# Designing a minibinder against a YchJ-like NTF2-like domain

The surface covered by the binder spans two helices of the target and the neighbouring β-strands, with aromatic and other hydrophobic side chains between them and acidic residues around the rim. The target is a YchJ-like middle NTF2-like domain-containing protein from Thalassotalea, and the binder has 69 residues. All structures and binding effects here, however plausible, are computed rather than measured.

Target sequence: MLCLCGSKQNENACCKRIVEGSRVANFPEQLMRSRYYSYAVKNVNYLCNTYTSPQKVASLKADISAWCQQTQWLKLVIHDAENISREEFMQRASNAQSSLLPTVTFSAFFIVDNVYCQMSEKSRFTVEDNQWRYESGDVIEQIEIAKLTRNSPCPCESGKKYKRCCMR

Starting binder: MTPEELAELVKNSPEAEAVRAAYRRRGRPDPARLGEVIRVRDPDNPDQVYVGLVAEIDPDGDLEVRFFW

Computed backbone of the complex, before any changes:
């Protein structure tokens, strides 16, 4: 099956390998795609583990779980990615007194409370324990695209009505 | 908009006040884990509707709001 992150690769060659630990995300974009995949499949542990350490507060897992249970993720679009390898980032950080974190700019599309929404963010990434971590992000845009009724065309573009598709 | 600015906007919103009012009506004076999605329209940019999670509320009505990505 194609990966849910929209890379057009098979999931076993993309985010599923990264989430399962058989492949390491070497670039910020790969981490971001794997986190989106994890929201889409509700892999709470992977999401928790890929935050930076200051964000790993005691309530994090419960809060992510509640969020995942109330949201349904349909599409990811990457607009821009400042892809630097883990090794190159760490070398620049150790040699420079200050360095800007690489970013990925994206839009993600999801359903919450029967409302089809878009969010767009410029996310920043850093390396901890030789792994990329999500550090923070600035919201560019969040909009409500449509309120969905049972007979609305499903926003996943399956060609089905919402009640026979994502509403289930 | 930064995470801090977004949290402040949401905490000061009419939508957050509705959450506080509902909590007060339930008679729960202790801090409570809510885990409820909140959708907040930006009064200055009404095309923008921010979506977050109300993680916790305390007896004073202070909300802990989180944004996930």
């Amino acid at each position: 099956m194609l990966c849910l992150c929209g890379s057009k690769q098979n999931e076993n060659a993309c985010c599923k390998r990264i989430v399962e630990g058989s492949r390491v995300a070497n670039f910020p974009e790969q981490l971001m795609r794997s986190r989106y995949y994890s929201y889409a499949v509700k892999n709470v542990n992977y999401l928790c583990n890929t935050y930076t350490s200051p964000q790993k507060v005691a309530s994090l897992k419960a809060d992510i779980s509640a969020w995942c249970q109330q949201t349904q993720w349909l599409k990811l679009v990457i607009h821009d990615a400042e892809n630097i390898s883990r090794e190159e980032f760490m070398q620049r950080a150790s040699n420079a007194q200050s360095s800007l974190l690489p970013t990925v700019t994206f839009s993600a599309f999801f359903i919450v409370d029967n409302v089809y929404c878009q969010m767009s963010e410029k996310s920043r990434f850093t390396v901890e324990d030789n792994q990329w971590r999500y550090e923070s992000g600035d919201v560019i845009e969040q909009i409500e695209i449509a309120k969905l009724t049972r007979n609305s065309p499903c926003p996943c573009e399956s060609g089905k009505k919402y009640k026979r598709c994502c509403m289930r | 908009m930064t995470p801090e600015e977004l949290a402040e906007l949401v905490k000061n919103s009419p939508e957050a006040e509705a959450v506080r009012a509902a909590y007060r009506r339930r008679g729960r004076p202790d801090p409570a884990r809510l885990g409820e999605v909140i959708r907040v329209r930006d009064p200055d940019n009404p095309d923008q509707v921010y979506v977050g999670l109300v993680a916790e509320i305390d007896p004073d009505g202070d909300l802990e709001v989180r944004f996930f990505w």

Each step mutates the current lead, initially the starting binder, and is compared with it. All mutations are in the binder.

## The binder's tail and the hydrophobic pocket

Step 1, E64->R + W69->F, improves predicted engagement of the target and becomes the current lead. On the binder's third strand, E64 sat near the like-charged target D63, whereas arginine forms a salt bridge with it and a hydrogen bond to target S59. At the C-terminus, F69 keeps much of tryptophan's packing, including target M32, Y36, Y39, W73, F106 and M119. Turning repulsion into attraction plausibly helps, although the two mutations are not tested separately.

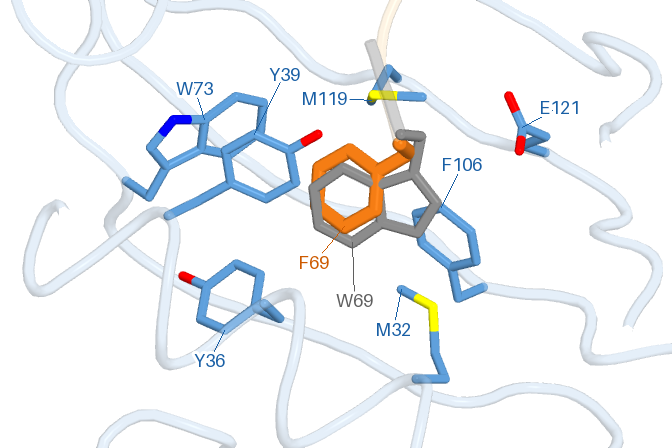
W69->F beside target M32, Y39, W73, F106 and M119, with the old side chain gray, the new one orange and target residues blue. These views use one predicted model apiece and draw its polar contacts as dashes; the text follows the consensus of the predictions, so the two can differ.

In step 2, the E56->F + F68->I variant shows greatly reduced predicted binding. Binder E56, on the second strand, only grazed target S59, and phenylalanine finds no stable partner. In the tail, F68 lay against target Y39, D63, I64 and W67. Isoleucine keeps only W67 of these and shifts toward W73, F110 and M119, perhaps leaving the ring's original site poorly filled.

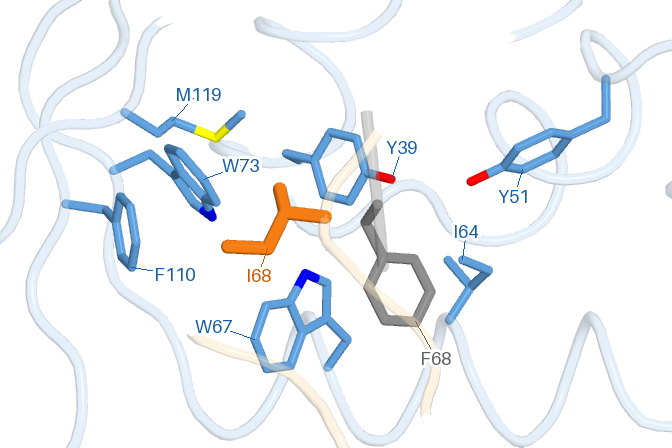
F68->I among target Y39, I64, W67, W73, F110 and M119.

Step 3, P3->H + F69->M, counts as a gain in modelled binding, and both mutations join the lead. In the binder's first helix, proline merely rested on target G137, while histidine hydrogen-bonds to target E121 and Y134. M69 touches fewer residues than phenylalanine but still packs against target Y39, W73, F106 and M119, and its backbone bonds to Y39 as well as R35. The pocket thus appears to accept a flexible hydrophobic chain in place of a ring.

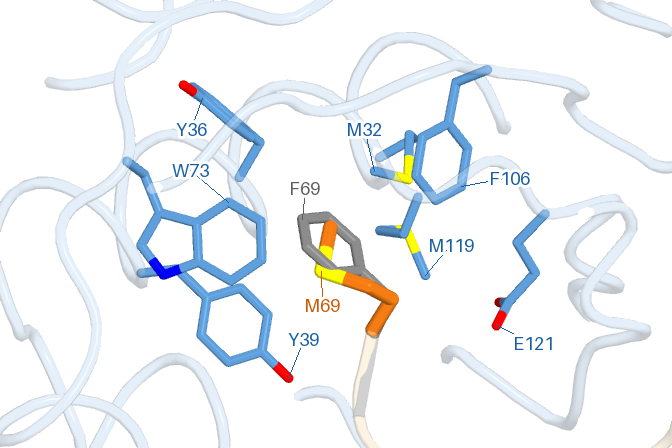
F69->M within the pocket of target Y39, W73, F106 and M119.

## Along the target helix around D63

The predicted outcome of step 4, R33->E + F68->N, is a large loss. From a binder loop, R33 formed a salt bridge with target D63 and a hydrogen bond to the A62 backbone. Glutamate makes no lasting contact and is probably ill-suited to this acidic neighbourhood. The small, polar N68 retains only target W67 among the ring's partners.

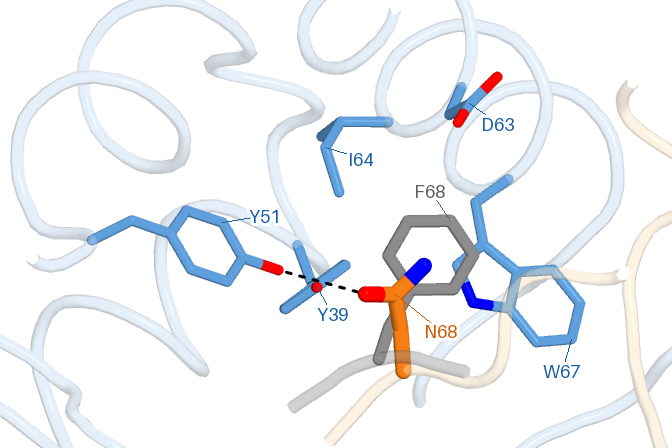
F68->N near target Y39, D63, I64 and W67.

In step 5, the R33->T + F67->Y variant is also expected to bind far more weakly. Threonine, short and uncharged, loses all of arginine's contacts with target A62 and D63. Binder position 67, in the tail, only brushes target Q142 with either ring, so the missing arginine is the likelier cause.

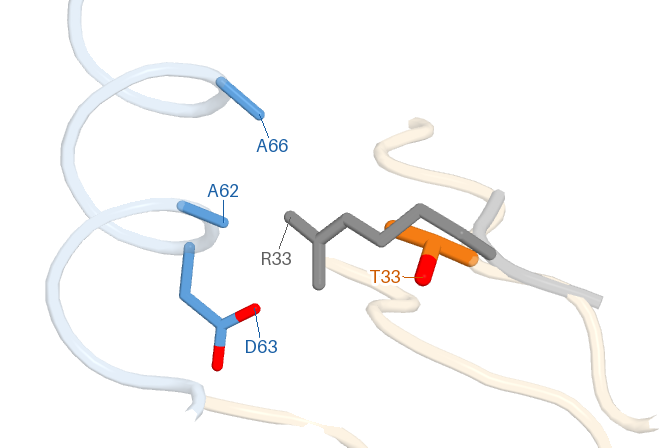
R33->T beside target A62, D63 and A66.

Step 6, Y50->Q + L53->R, ranks far below the lead in predicted binding. Both positions lie on the binder's second strand, where Y50 packed against target Q142 and L53 against target D63 and A66. The variant yields no reliable pose, so its contacts cannot be read. Replacing two packing side chains with polar ones may undermine this strand's fit.

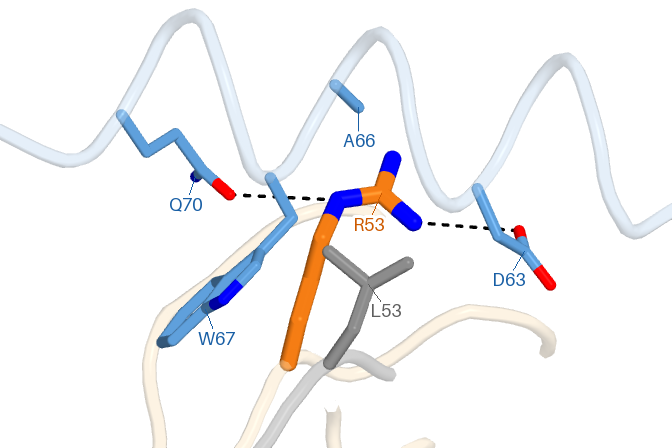
L53->R by target D63, A66, W67 and Q70.

## The binder's strands and adjoining loops

The outcome of step 7, Q48->R + F68->L, is a loss in predicted engagement. Binder loop residue Q48 rested on target E141 and hydrogen-bonded to the Q142 backbone. Arginine does neither, despite the nearby acid. L68 keeps target D63, I64 and W67 but gives up Y39, suggesting that leucine only partly replaces the ring.

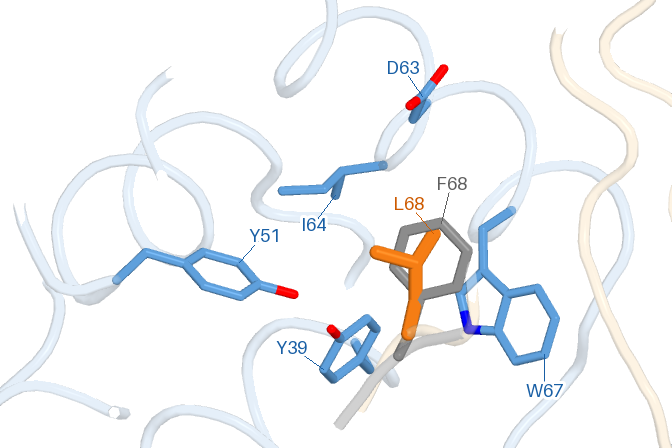
L68, from F68->L, against target D63, I64 and W67, with Y39 nearby.

In step 8, the E36->M + F67->E variant shows much weaker modelled binding. Before and after, binder position 36, on the first strand, only skims target Q70, and position 67 only skims target Q142. These contacts do not explain the result. Binder R33 does lose its hydrogen bond and packing on the target helix, which hints at an indirect effect.

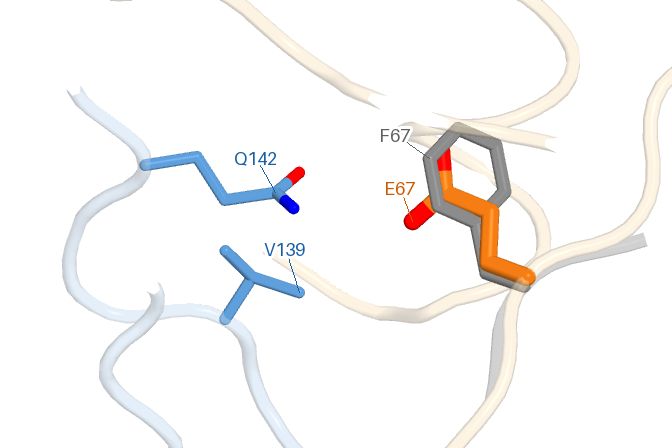
F67->E near target V139 and Q142.

Step 9, R39->H + F68->Y, is a setback for predicted binding. On the binder's first strand, histidine trades arginine's salt bridge with target E144 for hydrogen bonds to target D113 and E144. Y68 keeps target Y39 and W67 but loses D63 and I64. Weaker charge pairing, a poorly accommodated hydroxyl, or both could be responsible.

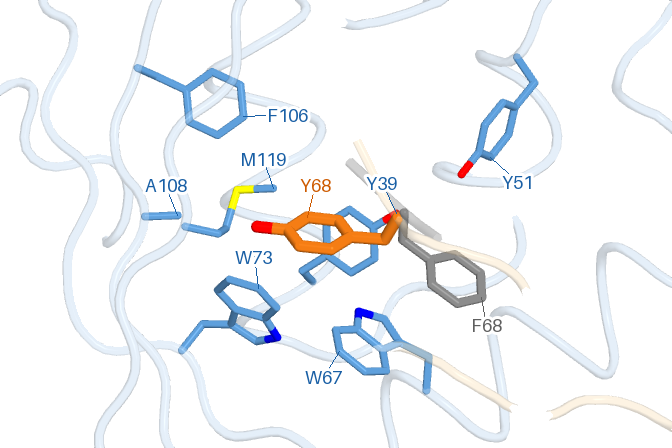
F68->Y among target Y39, Y51, W67 and W73.

For step 10, H3->A + F68->L, the computed outcome is poorer engagement. Alanine cannot make histidine's hydrogen bonds to target E121 and Y134, and is left in faint contact with G137. L68 now packs only against target I64 and W67. Either loss could account for the decline.

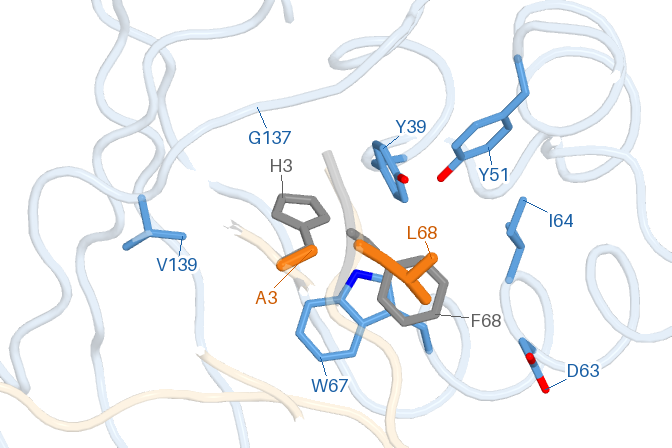
F68->L and H3->A, with target Y39, I64, W67, G137 and V139.

In step 11, the V37->A + F67->W variant shows sharply reduced predicted binding. From the binder's first strand, V37 packed against target W67, Q70 and V112. Alanine preserves the backbone hydrogen bond to Q70 but none of the packing, probably leaving a gap. Tryptophan at binder position 67 offers no steady contact in return.

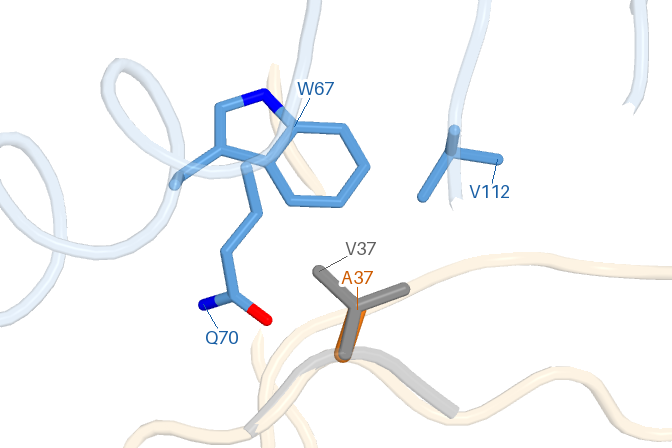
V37->A facing target W67, Q70 and V112.

Step 12, Q48->Y + Y50->S, falls far short of the lead in predicted binding. It replaces both binder side chains that lay along target E141 and Q142, and no dependable pose emerges. As in step 6, the ring at position 50 is gone, which suggests that it supports the pairing of binder and target strands. Neither step isolates it.

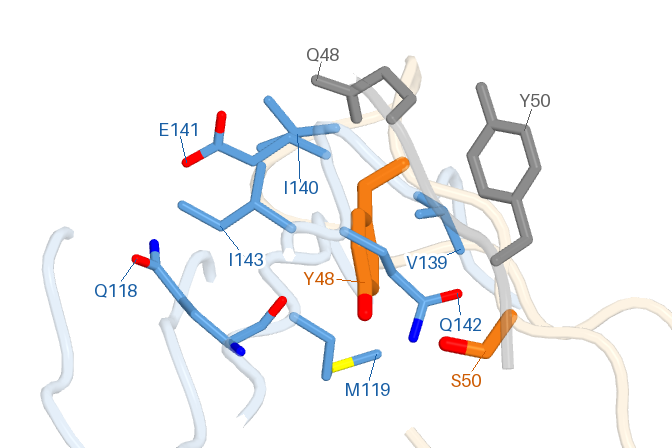
Q48->Y + Y50->S laid onto the lead's pose, beside target V139, E141 and Q142.

## The binder's first helix and the contacts around target D63

The outcome of step 13, H3->Q + Y50->F, is a drop in modelled engagement. Glutamine can form hydrogen bonds, yet it misses target E121 and Y134 and only grazes G137. F50 keeps the packing on target Q142 and adds V139, while binder L6 loses V139 and R33 loses A62. With a ring still at position 50, the lost histidine is the more apparent cause.

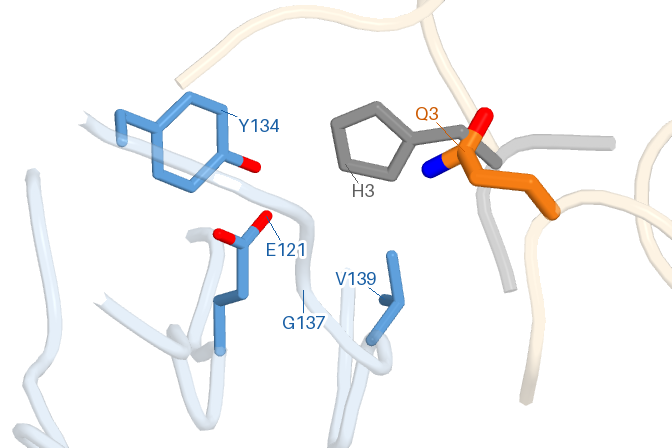
H3->Q near target E121, Y134, G137 and V139.

In step 14, the R33->H + F68->L variant is predicted to bind less well. H33 still touches target A62, but being shorter and mostly neutral, it lacks arginine's hydrogen bond and the salt bridge with target D63. L68 again covers only target I64 and W67. All three variants carrying this leucine fall behind, though each has a second mutation.

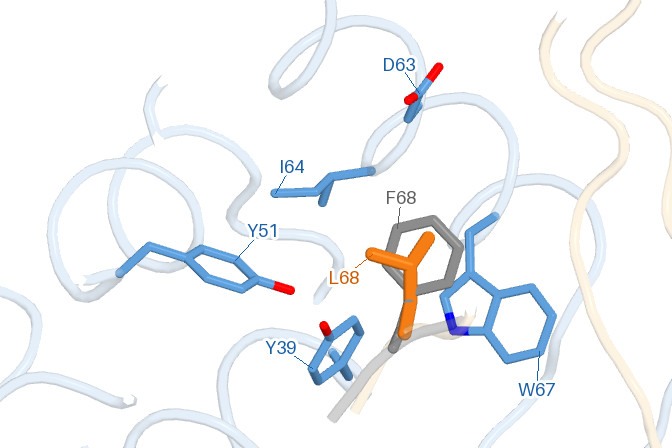
F68->L beside target Y39, D63, I64 and W67.

Step 15, H3->N + R64->Y, ranks as a loss for expected binding. Like alanine and glutamine, asparagine fails to bond with target E121 and Y134, so polarity alone seems insufficient here. Y64 gives up the salt bridge with target D63, and binder R33 loses its packing on the same helix. New salt bridges from binder R39 and R41 to target D113 and E144 do not make up the difference.

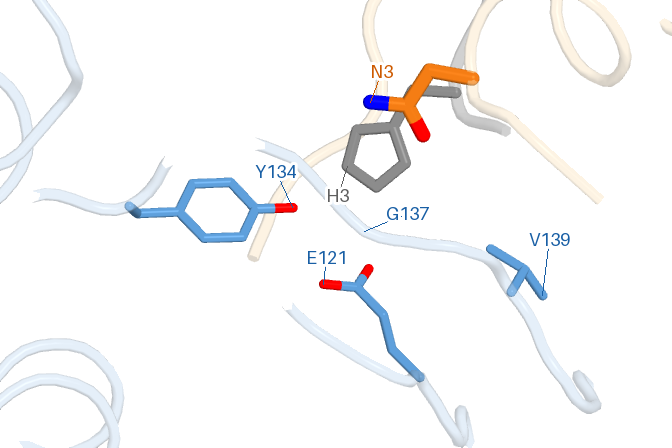
H3->N with target E121, Y134, G137 and V139.

The predicted outcome of step 16, R64->N + F68->N, is a steep decline. N64 has no persistent target contact, so its link to target D63 disappears. N68 makes hydrogen bonds to target Y51 and Q55 but abandons the ring's packing entirely. These polar contacts appear to be a poor exchange for a hydrophobic fit and a charge pair.

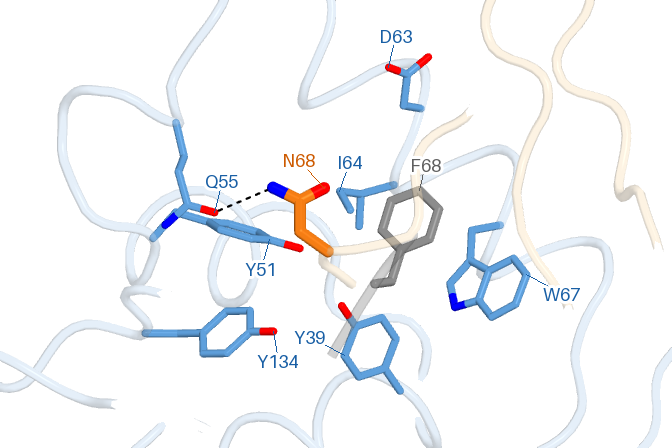
F68->N among target Y39, Y51, Q55, I64 and W67.

## What this target wants from a binder

The best design overall is the lead from step 3, which differs from the start by P3->H + E64->R + W69->M. Its predicted binding is far better than that of the starting binder, and its interface is modelled with confidence.

Final binder: MTHEELAELVKNSPEAEAVRAAYRRRGRPDPARLGEVIRVRDPDNPDQVYVGLVAEIDPDGDLRVRFFM

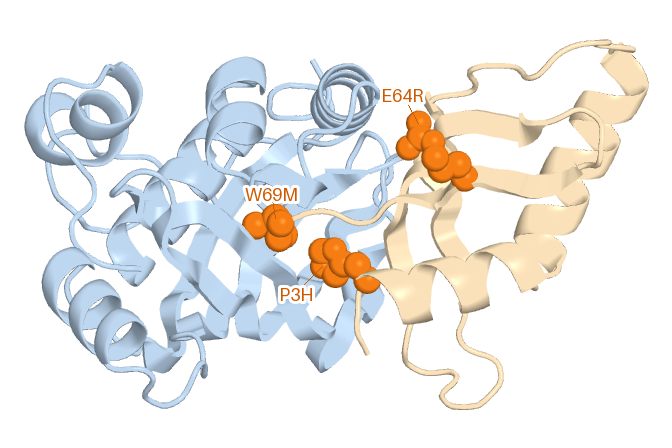
The final complex, with the target pale blue, the binder pale orange and the side chains that differ from the start as orange spheres.

The predictions favor positive charge facing target D63, supplied by binder R33, R64 and R66, with binder R39 pairing with target E144. In the hydrophobic centre, they favor phenylalanine at binder position 68 against target Y39, I64 and W67, and a hydrophobic side chain such as methionine at 69 against target W73, F106 and M119. Binder V37 and V51 add packing on target W67, and L53 rests on the same helix.

Along the target's strands, the favored design keeps the backbone hydrogen bond from binder V49 to target Q142, flanked by glutamine at 48 and an aromatic ring at 50. Histidine at binder position 3 is the only residue tried that bonds to target E121 and Y134.

The predictions disfavor acidic or neutral replacements for the arginines near target D63, smaller or more polar side chains at binder positions 37, 50 and 68, and changes to binder F67, despite its slight contact. Because every step pairs two mutations, these preferences remain inferences about the individual positions.